Design review of a minibinder against Cohnella FliT

The target is the flagellar protein FliT from Cohnella: MITPVAEIQETLLLLIQSFDQIGALDLEDEEQVEQLEALQLLQEEWKARLDVLGLKDAASNPQIETLLQAAYQSGLEAGAKLEAFKGEISAQFAKLQEGQRMKNAYNQAYNSSEGYFIDDKK

The starting design is a 91-residue minibinder: DDDDDDDDEVSAASMIDFLYNGGFNEKMVAAMVRMLRVIRKRERKGNDKRAGKLLKKFRKKFDAADHLPPEEQEAILEEILELVEEEAEKL

The site is almost entirely helical. Binder helix 1 lies against target L55, L68, Y72 and L76. Helix 2 runs between target V33, L36 and E37 on one side and target L82, F85 and I89 on the other, while helix 3 meets target F93 and Q97. Residues belong to the binder unless marked as the target's or FliT's. All structures and all effects of sequence changes are computed, not measured.

The first variant combines V33W and R59Y, and is predicted to be severely damaging relative to the start. V33 fits among target V33, F85 and I89. Tryptophan loses target F85 and reaches toward the loop at target L27 and E28, suggesting that it is too large for the space. Y59 stays against target F93 but gives up arginine's hydrogen bond to target Q97. Either edit could be responsible, and the starting sequence remains the working design.

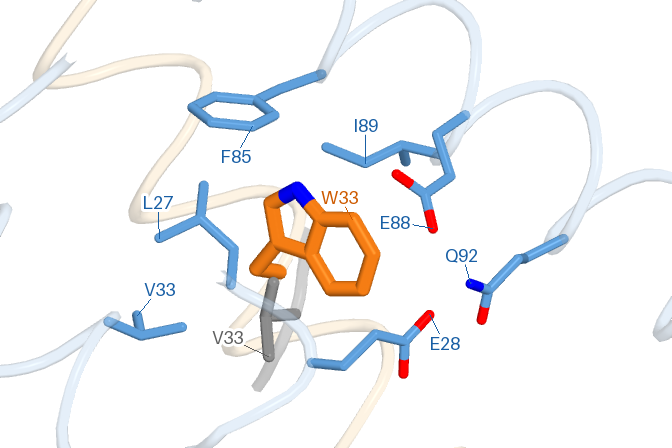
V33W is shown with target V33, F85, I89 and their neighbors, with the old side chain gray, the new one orange and target residues blue. The close-ups each come from a single predicted structure, whose polar contacts are dashed; the description keeps to bonds found in a majority of the models.

M15Q with M32F is disfavored by the calculation. Q15 keeps methionine's contacts with target L68, Q69 and Y72. M32 spans target K86, I89, S90 and F93, whereas F32 retains only target I89. A rigid ring may follow this surface less well than a flexible chain, although the two edits are not separated.

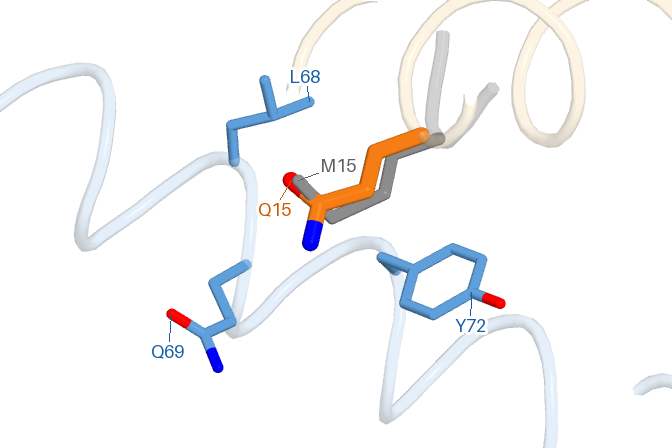
M15Q is shown beside target L68, Q69 and Y72.

D48E is predicted to be tolerated, without benefit. Both acids form a salt bridge with target K103, which seems to accommodate either length. The working design keeps D48.

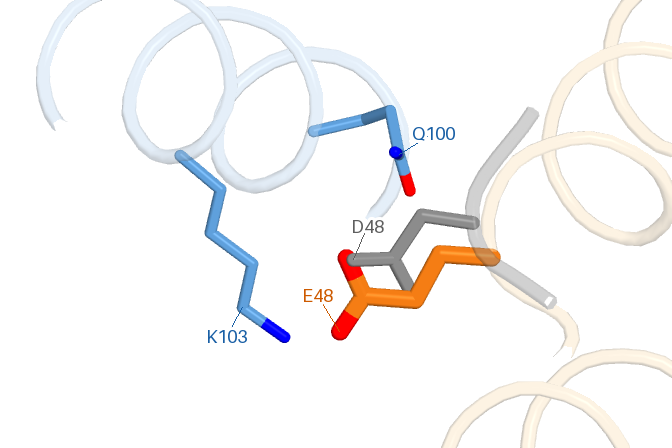
D48E is shown with target Q100 and K103.

Together, N25L and G52M are predicted to boost binding. N25 touches target L82 and hydrogen-bonds to target E83 and K86; leucine trades those bonds for packing across target G79, L82 and E83. G52 scarcely reaches target Q100, while methionine lies against target Q97 and Q100. Both edits plausibly fill open space with nonpolar bulk, though neither can be credited alone. M35 and I39 lose contact with target F93, but the pair joins the working design.

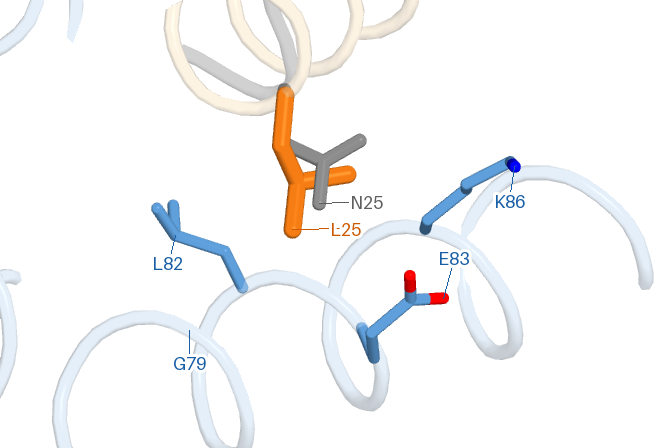
N25L is shown among target G79, L82, E83 and K86.

Pairing M15A with Y20R leaves predicted binding about the same. Alanine still reaches target L68 and Y72. Y20 rests on target K47, L50, D51 and L55 and hydrogen-bonds to the backbone of target D51. Arginine replaces all this with a salt bridge to that aspartate, which may offset the lost packing. Neither edit is kept.

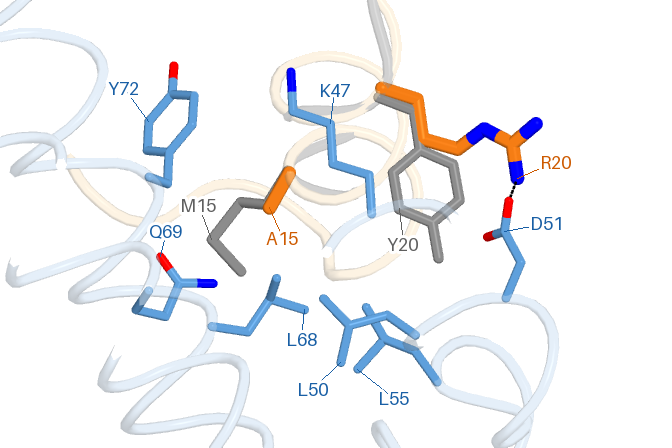
Y20R and M15A are shown with target residues including K47, D51, L55, L68 and Y72.

The calculation is indifferent to Y20Q with G22S. Glutamine contacts only target K47, through packing and a backbone hydrogen bond, and serine loses the backbone bond that G22 makes to the same lysine. The broad contacts of Y20 again appear dispensable. The working design is unchanged.

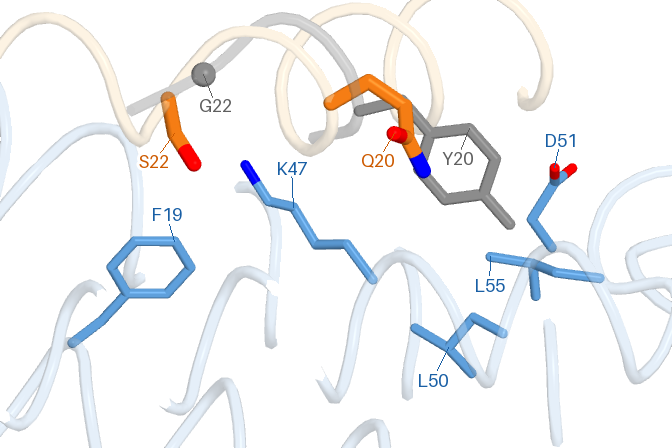
Y20Q and G22S are shown near target F19, K47, L50, D51 and L55.

I16T with V29R is predicted to destabilize the complex greatly. I16 sits against target L55, K56 and L68, and the smaller, polar threonine loses both leucines. V29 touches target L82 and K86, while arginine keeps only the leucine, and nearby L25 and E26 also shed contacts. Lost hydrophobic packing and a long, charged side chain in a snug position are both plausible causes. The pair is dropped.

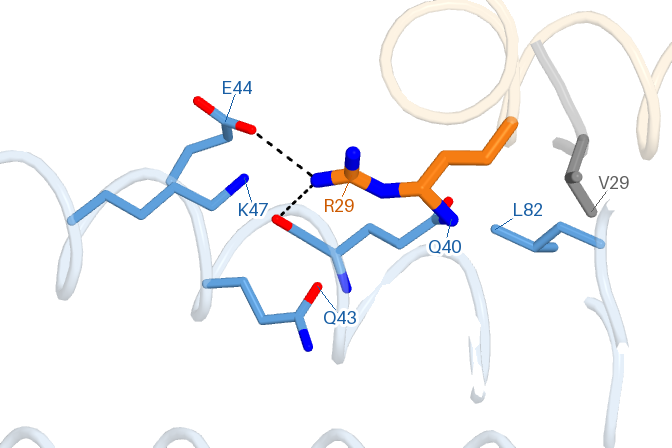
V29R is shown with target Q40, Q43, E44, K47 and L82, with the old binder laid onto the new pose.

A variant carrying F18R and E26Q is predicted to be neutral and is set aside. F18 covers target Y72, G75 and L76, of which arginine retains only the tyrosine. Q26 preserves the packing on target L36, Q40 and L82, and its amide donates a hydrogen bond to the backbone of target L36. A loss and a gain may cancel, or both may matter little.

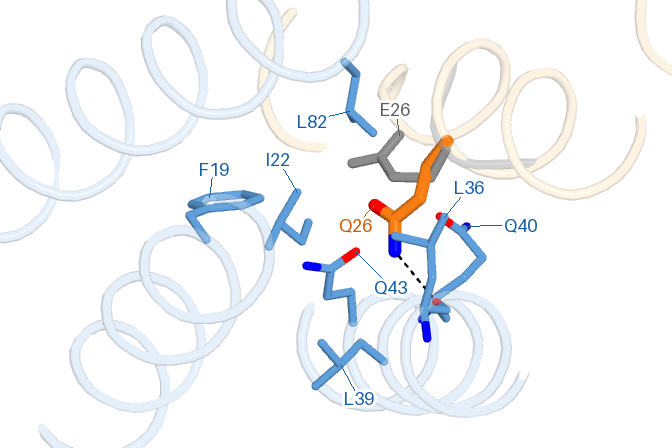
E26Q is shown with target L36, Q40, L82 and surrounding residues.

G23V and R59K together are predicted to diminish binding. Valine adds packing on target E44, which glycine only grazes, but neighboring G22 loses its backbone bond to target K47. A branched residue may strain this loop. Lysine, meanwhile, loses the hydrogen bond and packing that R59 has with target Q97. The cost could lie at either site, and neither edit is retained.

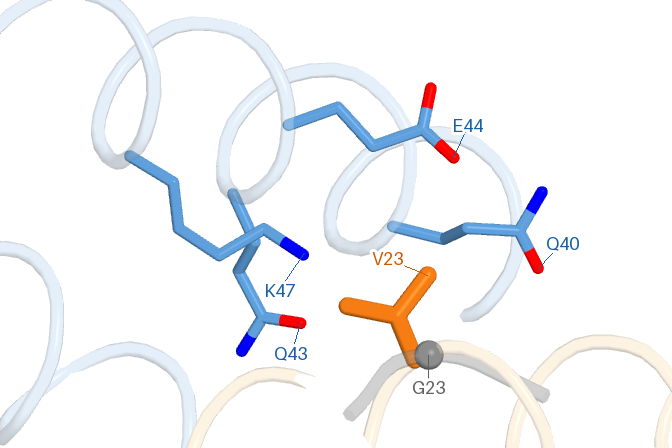
G23V is shown beside target Q40, Q43, E44 and K47.

E9P makes no appreciable difference to the prediction and is not adopted. Neither glutamate nor proline at this loop position holds a consistent contact with FliT.

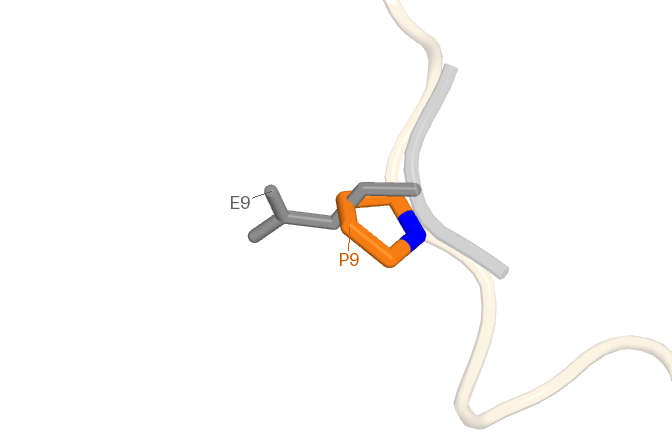
E9P is shown with no target residue close enough to draw.

A30F is predicted to be tolerated. Alanine touches target E37, and phenylalanine also reaches target V33. There appears to be room for a ring here, but the added contact brings no computed advantage, so A30 stays.

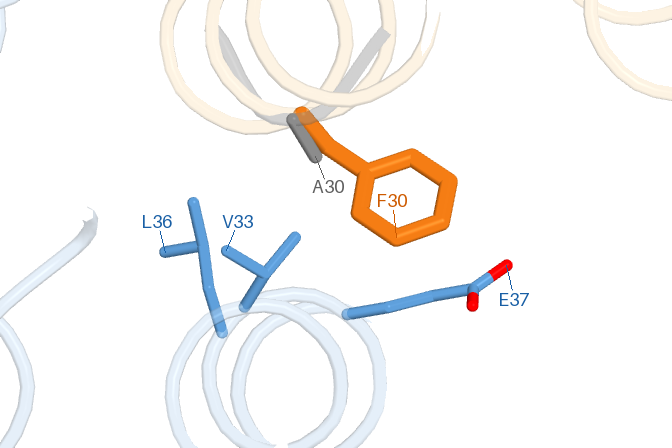
A30F is shown with target V33, L36 and E37.

With R34K, predicted binding holds steady. In the working design, R34 forms salt bridges with target E30 and E37. Lysine keeps the latter and leans on target V33, so either positive side chain seems to suit this acidic patch. R34 remains.

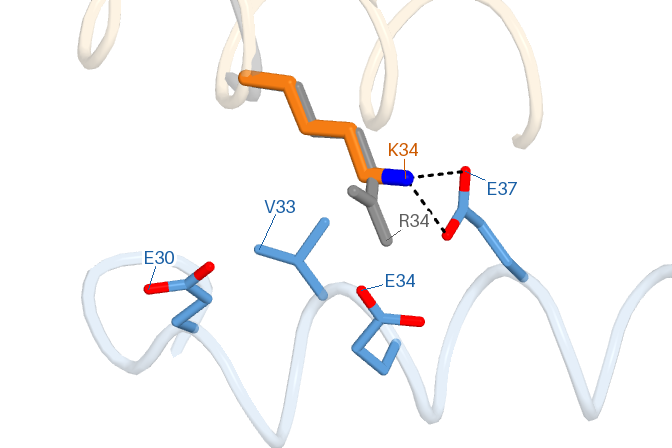
R34K is shown facing target E30, V33, E34 and E37.

F62Q is favored by the calculation. F62 lies against target K86, whereas glutamine only skims target K86, S90 and F93. Elsewhere, V29 gains contact with target F85. Removing the ring may let helix 2 settle more closely, but glutamine's own contacts do not explain the gain. F62Q joins N25L and G52M in the working design.

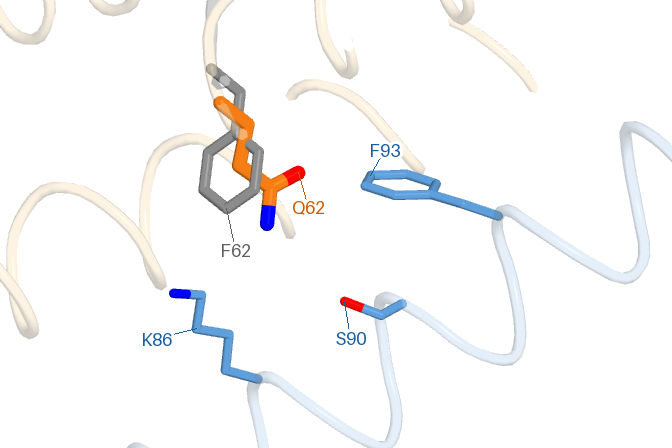
F62Q is shown near target K86, S90 and F93.

E9P, tried on this updated design, is again predicted to be neutral. The position still has no lasting contact with the target, and E9 is kept.

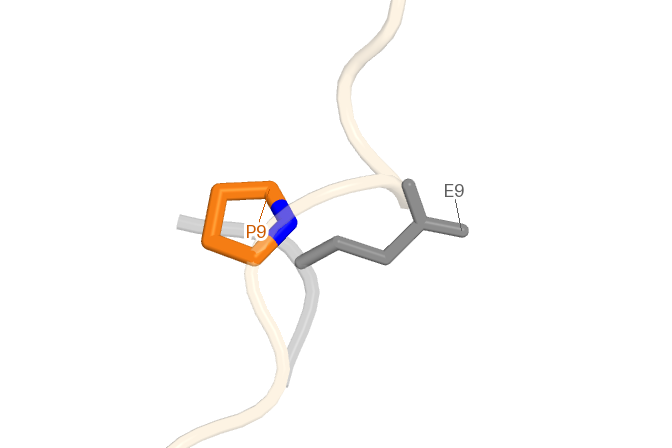
E9P is shown in its loop, with no target residue near enough to appear.

E43L is neither favored nor disfavored by the calculation. Glutamate only brushes target L96, and leucine is similarly marginal against target L96 and Q100, probably too distant for useful hydrophobic packing. The edit is left out.

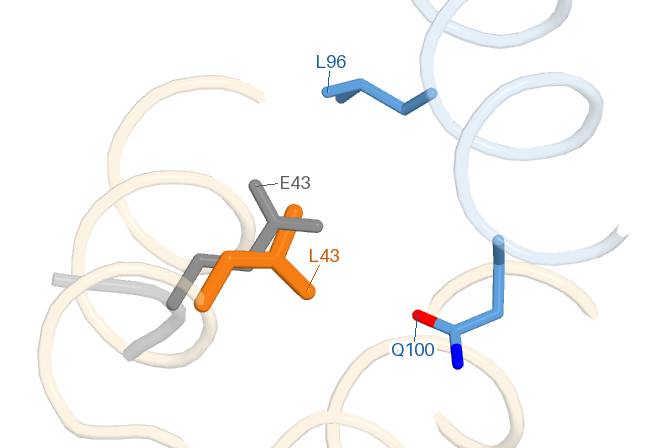
E43L is shown with target L96 and Q100.

A12P with R50E is predicted to leave binding essentially unchanged. A12, early in helix 1, lies at the fringe of target A59 and L68, and proline rests on target E65. Helices often accept proline in their first turn. Position 50 makes no steady contact with FliT with either charge. Neither edit is carried forward.

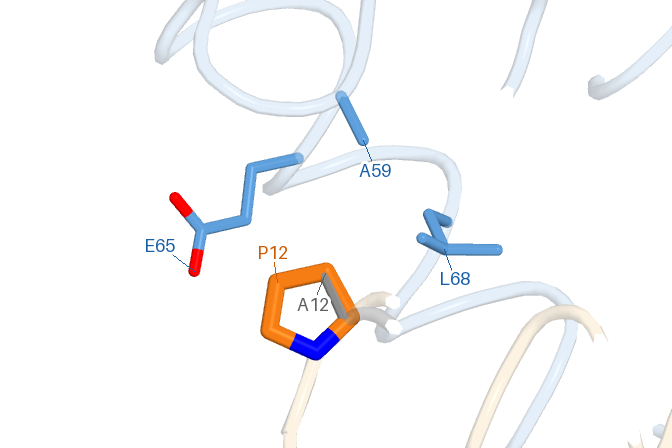
A12P is shown near target A59, E65 and L68.

The best design overall carries N25L, G52M and F62Q, and is predicted to bind better than the start, with a confidently modelled interface: DDDDDDDDEVSAASMIDFLYNGGFLEKMVAAMVRMLRVIRKRERKGNDKRAMKLLKKFRKKQDAADHLPPEEQEAILEEILELVEEEAEKL

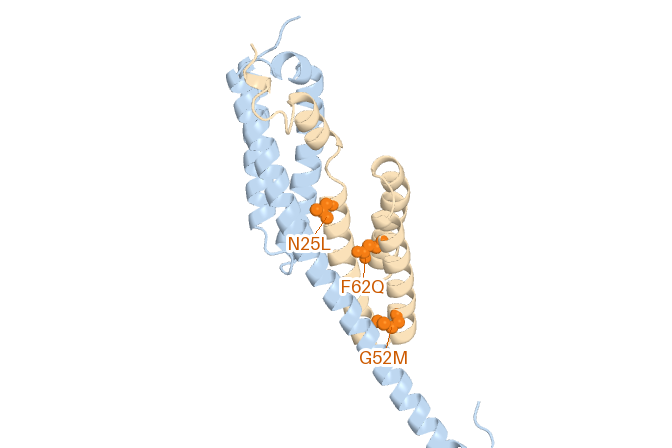
The final complex is shown with the target pale blue, the binder pale orange and the side chains that differ from the start as orange spheres.

Against FliT, the predictions favor a largely nonpolar interface with modestly sized side chains at its center. On helix 1, M15, I16, F18 and L19 cover the patch around target L55, L68, A71 and Y72. On helix 2, V29, M32, V33 and L36 follow target L82, F85, I89 and F93, and L55 and F58 of helix 3 meet that last phenylalanine too. Leucine at 25 and methionine at 52 are favored as a pair, and glutamine is preferred to phenylalanine at 62.

Around this core, the modelled polar contacts pair a positive residue at 34 with target E37, an acid at 48 with target K103, D66 with target K86, and R59 with target Q97. Positions 9, 12, 18, 20, 22, 26, 30, 43 and 50 accept the replacements tried, without predicted gain.

The predictions argue against aromatic bulk at 32 or 33, arginine at 29, threonine at 16, valine at 23 and replacement of R59. Each of these cautions comes from a paired variant, so the individual costs remain uncertain.